Shaping a nanobody against SlyA

A tryptophan sits among the helices of the bacterial transcriptional regulator SlyA, its broad ring part of a hydrophobic patch bordered by charged side chains. That patch was the target site for a series of nanobody variants. All the structures and outcomes here were computed, by predicting each complex and assessing its interface, and none was measured.

The target sequence: MSAQPMEHLFGFLLNDISRLMRARFDSQARKWGLNRSQWRVLVFLARSEGINQSGLAETIEVDRMTIGRMLDRLQASGWIERRPDVSDRRVHRLYLTKKARPLLDKMIVVANEVQEEALARLSVDDRDRLRGLLTVILDNMSALQAANDAAGARQAVRRSGDVD

The starting nanobody: EVQLVESGGGVVQPGGSLRLSCAASGFTFSKFYMSWVRQAPGKGPEWVSSINGLGNYTLYADSVKGRFTISRDNSKNTLYLQMNSLRPEDTALYYCARDFYFWYIYRSEYSSQGTLVTVSS

Computed backbone of the complex, before any changes:
């Protein structure tokens, strides 16, 4: 059996589609002066303003030294700011600046365009069918994860969709 | 600045129909997913329906499928919700929302005003 048929199995397709979509967005993000790690931070903060640096590092799976330098560059560029926590002024929480809002709108538009380009050859019915099939797979994998967490028994693992 | 202004709410008997409208400004309307969200008295917000920028892909909560139709007119920067076969449990304040949808991250942005729909005899 040639390697090319195996490269069209589900796992390869999922990985390659995701990688190519990200690469297409990364090309546009570089024109705005953002690398992949930087635009990921901005998108995450748009959902979760008020997170501290340690929480962000855990969420995007980047070590603390690397995220610190990245946040410094984003702050120096005017995209984010740090504010003292109202209950503990030694804790700093991360926020998007007013300047970041037009950039985020552009990022959303390009991300939606990339998704529409990826789906362009699919009918509305095919898109809906695809969403349904992917949801079945997601539900199965989520159930397997919940079973693993229960088998680990001693402590709930908090893997919330809020941080993705 | 982003502005979303809902209209078309009112009082209707069970089984009746209403059409909600949302006038949008301050952003490139045709480029964003849009949603309807409702909040019944004493309850949290409930997602109702979403539509992509072109208007050719729609999603509905199970509770409204077959009864409600989301649509948009990009030439008028207006979002619509046609609500048919209304039930008392559809009574809520209805909000138009611009979606922050970035592949795996989703958040809705909506006004504080909304339009009230009351379904009662």
């Amino acid at each position: 059996m040639s390697a090319q048929p195996m490269e069209h199995l589900f796992g390869f397709l999922l990985n390659d589609i995701s990688r190519l979509m990200r690469a297409r967005f990364d090309s546009q993000a570089r024109k705005w002066g953002l690398n992949r790690s930087q635009w990921r931070v901005l998108v995450f903060l748009a959902r979760s303003e008020g997170i501290n640096q340690s929480g962000l590092a855990e969420t995007i799976e980047v070590d603390r030294m690397t995220i610190g330098r990245m946040l410094d560059r984003l702050q120096a560029s005017g995209w984010i700011e740090r504010r003292p926590d109202v209950s503990d002024r030694r804790v700093h929480r991360l926020y998007l600046t007013k300047k970041a809002r037009p950039l985020l709108d552009k990022m959303i538009v390009v991300a939606n365009e990339v998704q529409e380009e990826a789906l362009a050859r699919l009918s509305v019915d095919d898109r809906d069918r695809l969403r349904g099939l992917l949801t079945v797979i997601l539900d199965n994998m989520s159930a397997l994860q919940a079973a693993n967490d229960a088998a680990g028994a001693r402590q709930a693992v908090r893997r919330s969709g809020d941080v993705d | 600045e982003v502005q979303l202004v809902e209209s078309g709410g009112g009082v209707v008997q069970p089984g009746g129909s209403l059409r909600l409208s949302c006038a949008a400004s301050g952003f490139t309307f045709s480029k964003f997913y849009m949603s309807w969200v409702r909040q019944a008295p004493g309850k949290g917000p409930e997602w109702v329906s979403s539509i992509n920028g072109l208007g050719n892909y729609t999603l509905y909560a199970d509770s409204v499928k077959g009864r409600f139709t989301i649509s948009r007119d990009n030439s008028k920067n207006t979002l619509y919700l046609q609500m048919n076969s209304l039930r008392p449990e559809d009574t809520a304040l209805y909000y138009c929302a611009r979606d922050f949808y970035f592949w795996y991250i989703y958040r809705s942005e909506y006004s504080s005003q909304g339009t009230l729909v009351t379904v009662s005899s």

Residues are numbered sequentially along each chain, without an antibody numbering scheme. Each candidate was built on the best design so far, called the reference, and compared with it.

The first candidate carried W103L. If I had to sum up its predicted binding briefly, it'd be far worse. The binder's Trp103 had nestled against the target's Met21, Arg22, Phe25, Ala111 and Val114, and hydrogen-bonded to the backbone of Ala111. With leucine, which is smaller and has no side-chain donor, no reliable binding arrangement emerged.

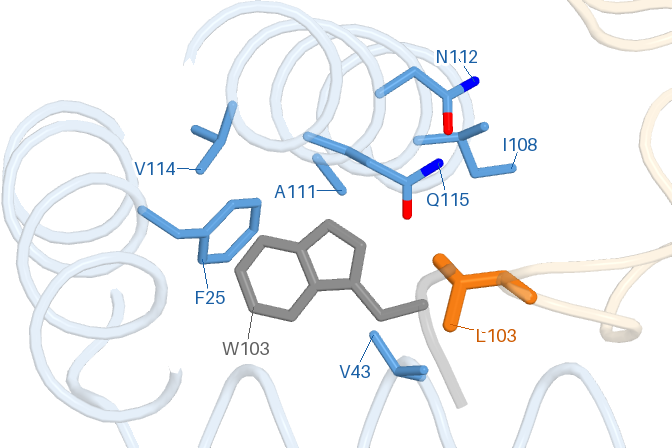
W103L laid onto the reference pose near target Phe25, Ala111 and Val114, with the old side chain gray, the new one orange and target residues blue. The close-ups each come from a single predicted structure, whose polar contacts are dashed; the text counts only contacts that most of the models share.

For W103I, the direction of predicted binding was steeply downward. The nanobody again could not be placed with confidence. Isoleucine is thoroughly hydrophobic, so oiliness alone seemed insufficient for the pocket around the target's Phe25 and Ala111.

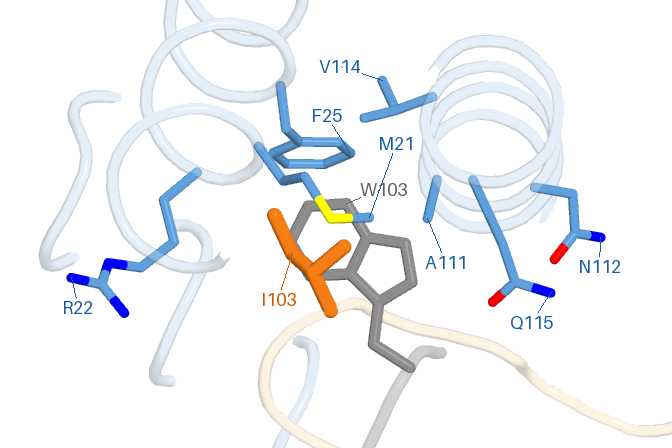
W103I beside target Met21, Arg22, Phe25 and Ala111.

K31V with Y57M, versus the reference, was predicted to be much weaker. The binder's Lys31 had formed a salt bridge with target Glu113, while its Tyr57 lay against Arg127 and Asp128 and hydrogen-bonded to Arg131. The replacements removed both polar groups and left the docking uncertain, though neither could be blamed individually.

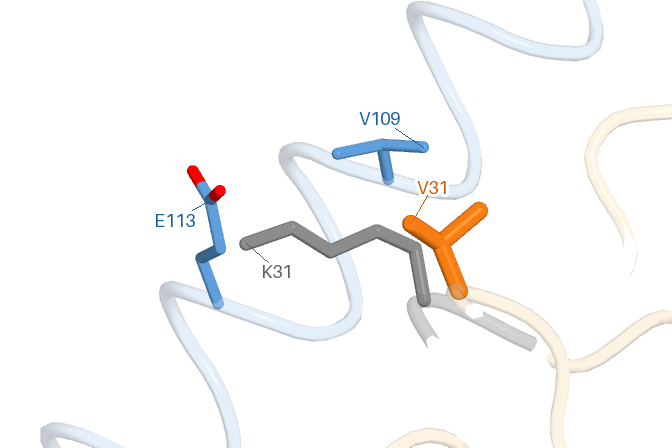
K31V beside target Val109 and Glu113.

Summed up briefly, the prediction for Y104L was far worse. The binder's Tyr104 had only grazed the target's Trp39, Arg40 and Asp164, yet the leucine variant had no dependable pose. Such light contacts did not explain so large a loss.

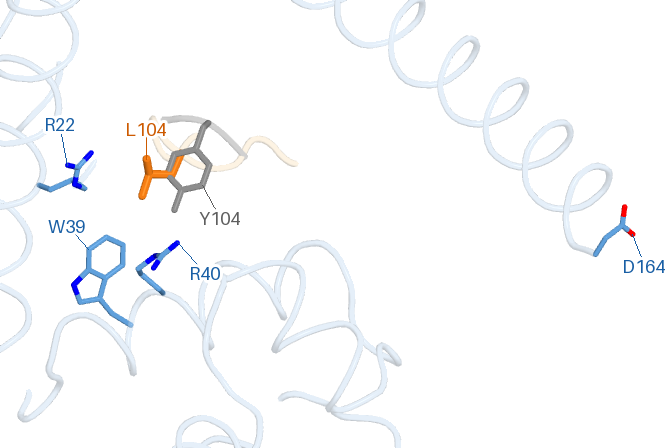
Y104L near target Arg22, Trp39, Arg40 and Asp164.

With F32W, expected binding moved downward. The binder's Phe32 had rested on Asp105, Ile108 and Val109 along one target helix, and with tryptophan the complex became uncertain. The larger ring may have been hard to accommodate against that surface.

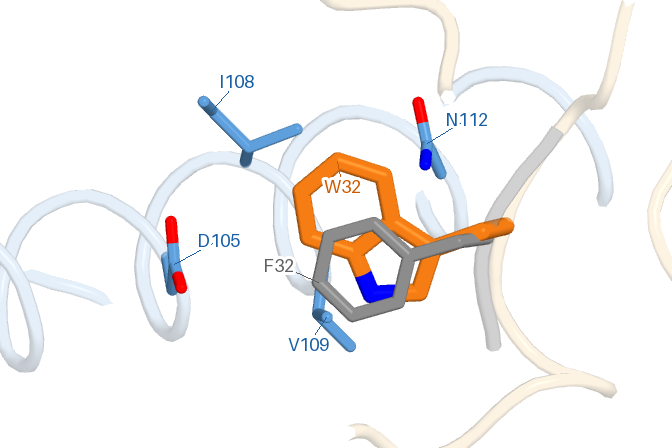
F32W beside target Asp105, Ile108, Val109 and Asn112.

Set against the reference, W103P with R107W was modelled as weaker. The binder gave up the ring that met target Phe25, along with the arginine that hydrogen-bonded to the backbone of target Ala46, and no convincing pose resulted. Proline might also have distorted the loop, but the two replacements' effects could not be separated.

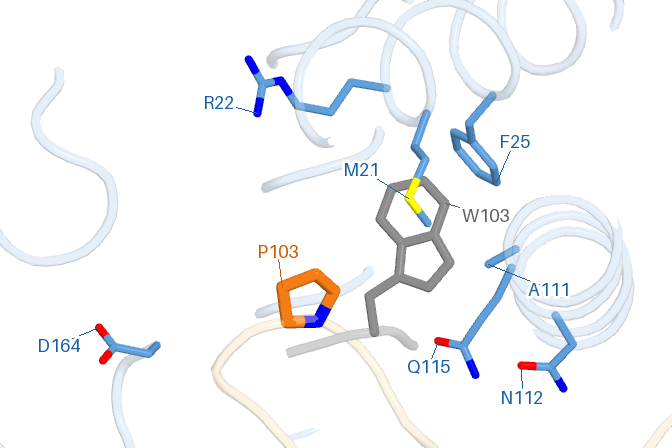
W103P laid onto the reference pose near target Met21, Phe25 and Ala111.

My short verdict on R98Y with F102W would be far worse predicted binding. The binder's Arg98 had paired with target Asp105, and its Phe102 had sat among the target's Phe25, Trp39, Val43, Met107 and Ala111. The variant's placement was unreliable, perhaps through losing the salt bridge, crowding the pocket, or both.

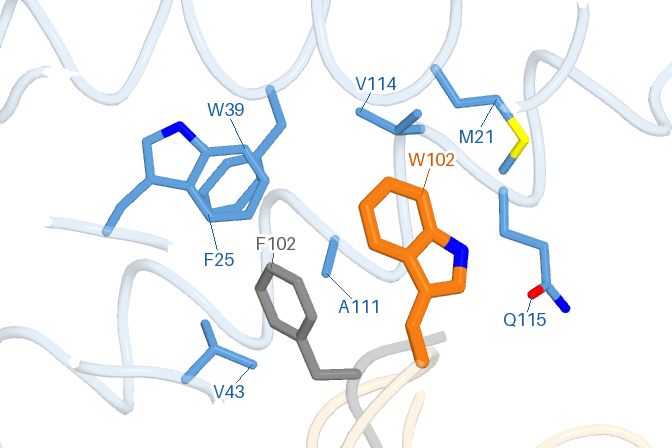
F102W among target Phe25, Trp39, Val43 and Ala111.

For F100L with E109D, predicted binding stayed about level. The binder's Phe100 had touched target Val43, Ala46, Leu104 and Ile108, whereas leucine reached only Ile108, which the binder's Phe102 now also met. Asp109 preserved the salt bridge to target Arg101. Keeping the same kinds of chemistry may have made the pair tolerable, but it was not carried forward.

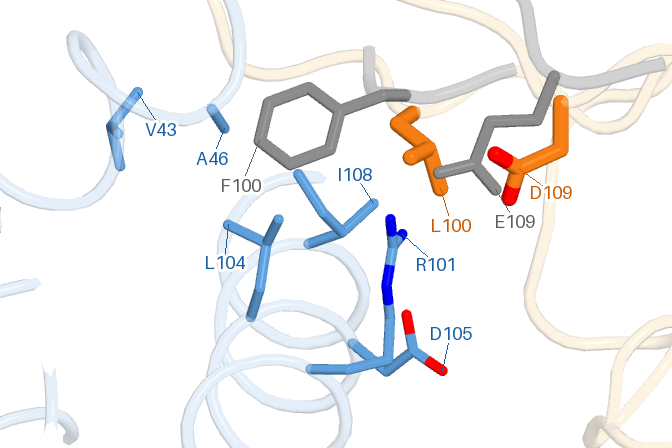
F100L and E109D near target Val43, Arg101, Leu104 and Ile108.

Y106F versus the reference came out weaker in the prediction. The binder's Tyr106 had used its backbone to hydrogen-bond with target Arg47. Phenylalanine has the same backbone, so that contact did not explain why removing the hydroxyl left the pose in doubt.

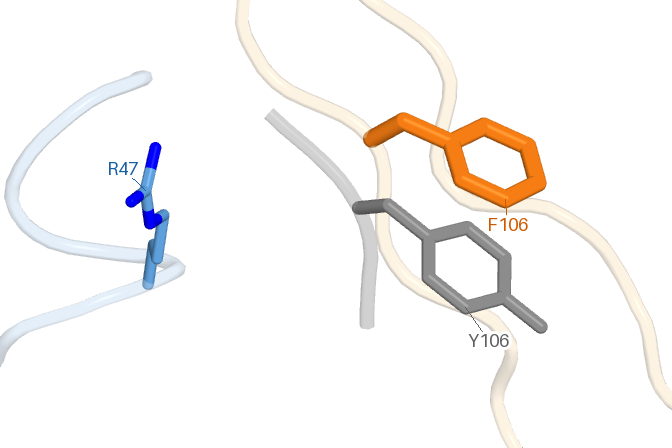
Y106F beside target Arg47.

If I had to sum up K31Y, it'd be a far worse prediction. Besides pairing with target Glu113, the binder's Lys31 had leaned on Val109 and hydrogen-bonded through its backbone to Asn112. Tyrosine brought bulk without positive charge, and no trustworthy complex emerged.

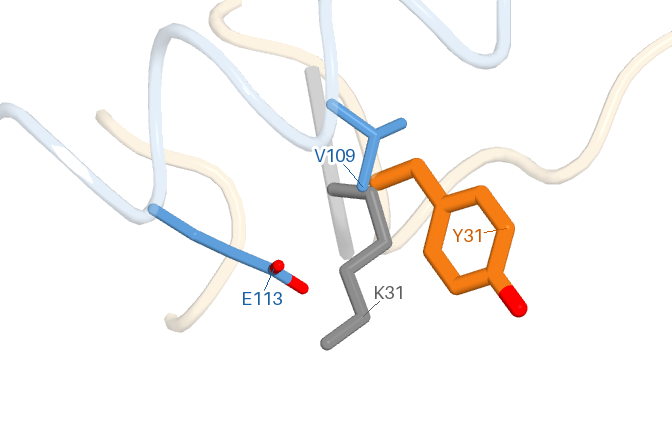
K31Y beside target Val109 and Glu113.

K31F sent computed binding sharply downward, again without a settled pose. Every uncharged replacement tried here had now fared badly, although valine came with a second change. That suggested a real role for the lysine's charge opposite target Glu113.

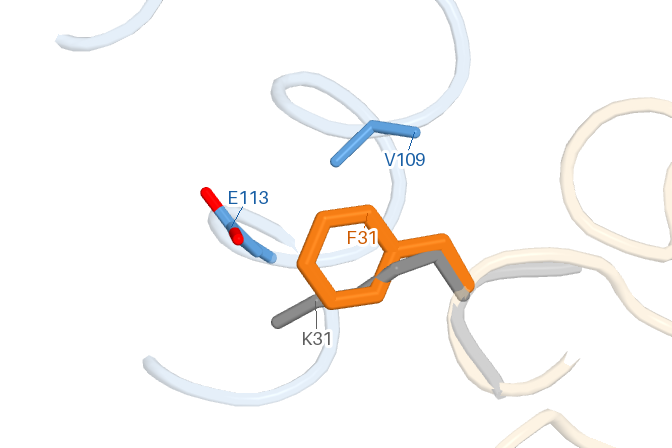
K31F laid onto the reference pose near target Val109 and Glu113.

Compared with the reference, R107Y was predicted to be stronger. The binder's Arg107 had hydrogen-bonded to the backbone of target Ala46, but also sat close to the positive charge of Arg101. Tyrosine instead lay against Ala46 and Arg47, plausibly relieving repulsion while adding packing. Nearby, the binder's Phe102 gained contact with Ile108 and its Phe100 lost Ala46. This candidate became the reference.

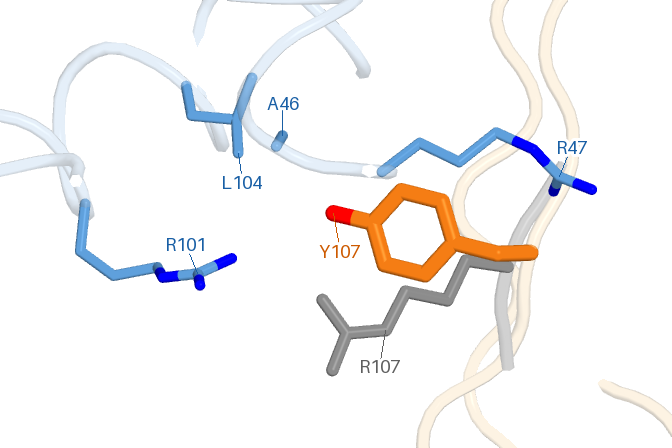
R107Y near target Ala46, Arg47, Arg101 and Leu104.

In a word, the prediction for S108T was better. Neither serine nor threonine at this binder position touched the target consistently. The binder's Phe100 regained target Ala46 while its Phe102 let go of Ile108, so the loop may have shifted, but the contacts offered no clear explanation. S108T was carried forward alongside R107Y.

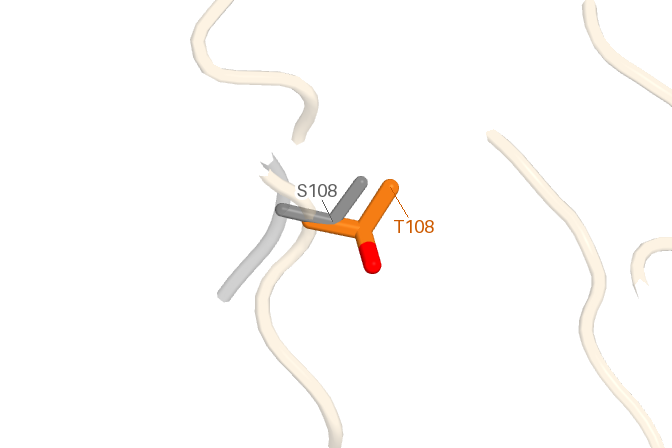
S108T, with no target residue close enough to be drawn.

The direction for L59F was steeply downward in predicted binding. Both leucine and phenylalanine rested against target Arg131. Elsewhere, the binder's Tyr33 gained a hydrogen bond to target Glu116, while its Lys65 came near Arg131. That meeting of positive charges may have contributed, though it hardly settled why the drop was so large.

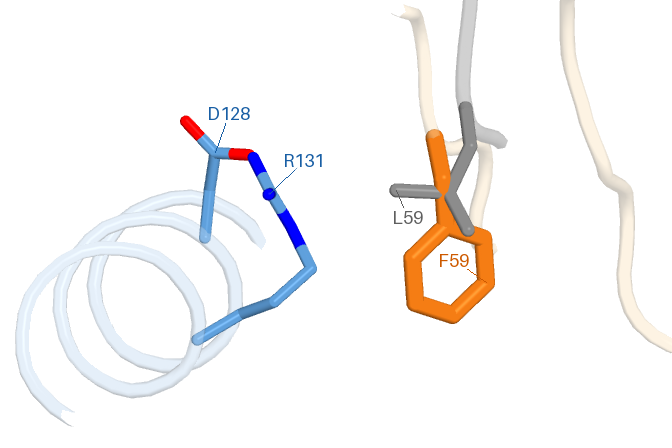
L59F beside target Asp128 and Arg131.

F100M with I105V, versus the reference, was computed to be stronger. The binder's Phe100 had by now been touching target Ala46 and Ile108, and methionine met Leu104 and Ile108 instead. Valine kept isoleucine's contacts with target Val43, Phe44 and Arg47. The binder's Phe102 also regained Ile108, while its Tyr33 lost a hydrogen bond to Gln115. Slimmer hydrophobic side chains may have fitted more comfortably, but neither replacement was tested alone. Both joined the reference.

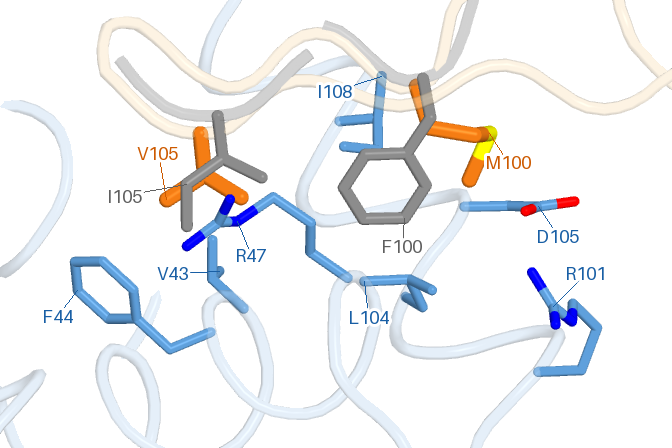
F100M and I105V near target Val43, Phe44, Arg47, Leu104 and Ile108.

Given one word for the predicted effect of W103F, I'd choose worse. Phenylalanine still reached the target's Met21, Phe25, Ala111 and Val114, but lost Arg22 and the hydrogen bond to Ala111's backbone. The binder's Met100 also lost Leu104. New hydrogen bonds from its Tyr33 to Gln115 and Glu116, and packing of its Tyr57 against Val124, did not compensate. A smaller aromatic ring apparently did only part of tryptophan's job.

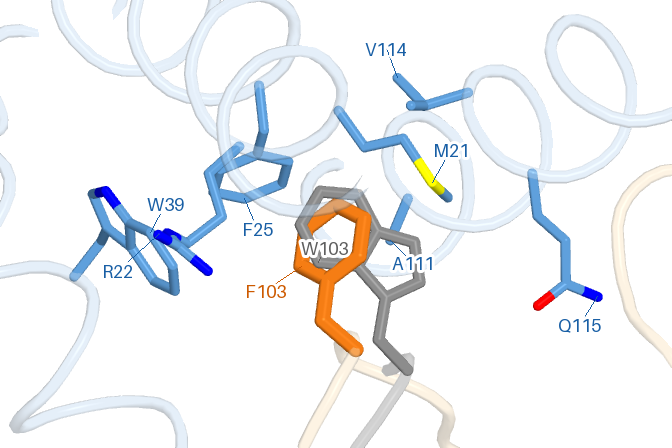
W103F among target Met21, Arg22, Phe25, Ala111 and Val114.

With Y104R, modelled binding headed sharply downward. In this reference the binder's Tyr104 lay against target Phe44, and the arginine variant could not be docked reliably. Together with the leucine result, this suggested that tyrosine's ring mattered, whether for packing or for loop shape.

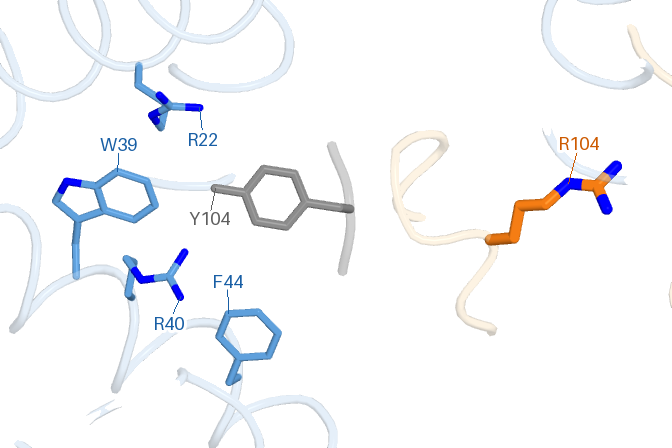
Y104R laid onto the reference pose near target Arg22, Trp39, Arg40 and Phe44.

Y106R against the reference was predicted to be weaker. Old and new residues alike only brushed target Arg47, and the binder's Tyr104 gained contact with target Trp39. As with phenylalanine at this position, the contacts left the loss unexplained.

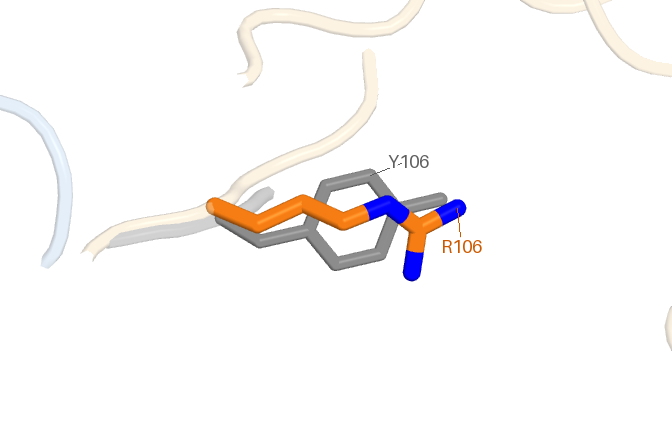
Y106R, with no target residue close enough to be drawn.

The best design overall combined F100M, I105V, R107Y and S108T. Its predicted binding ranked far above that of the start, and its modelled interface was moderately confident.

Its sequence: EVQLVESGGGVVQPGGSLRLSCAASGFTFSKFYMSWVRQAPGKGPEWVSSINGLGNYTLYADSVKGRFTISRDNSKNTLYLQMNSLRPEDTALYYCARDMYFWYVYYTEYSSQGTLVTVSS

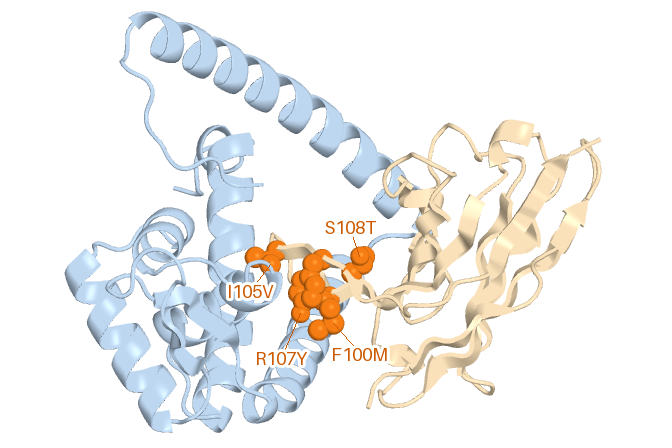
The whole final complex, with the target pale blue, the binder pale orange and the side chains that differ from the start as orange spheres.

For this target, the predictions favored a hydrophobic binder loop centered on Phe102 and Trp103, covering the patch around the target's Phe25, Trp39 and Ala111. Binder position 103 did best with tryptophan's large ring and hydrogen-bond donor, and every smaller substitute tested alone lost ground. On either side, Met100 and Val105 were favored as a pair. Neutral tyrosine beat arginine at 107, near target Arg101, and threonine was preferred at 108 despite having no steady contact.

Around that core, the favored design matched charges: binder Lys31 with target Glu113, binder Arg98 with target Asp105, and binder Glu109 with target Arg101. Only the lysine was probed on its own. The predictions argued against trading it for an uncharged side chain, against enlarging the binder's Phe32 or Leu59, and against replacing its tyrosines at 104 and 106, however lightly they seemed to touch the target.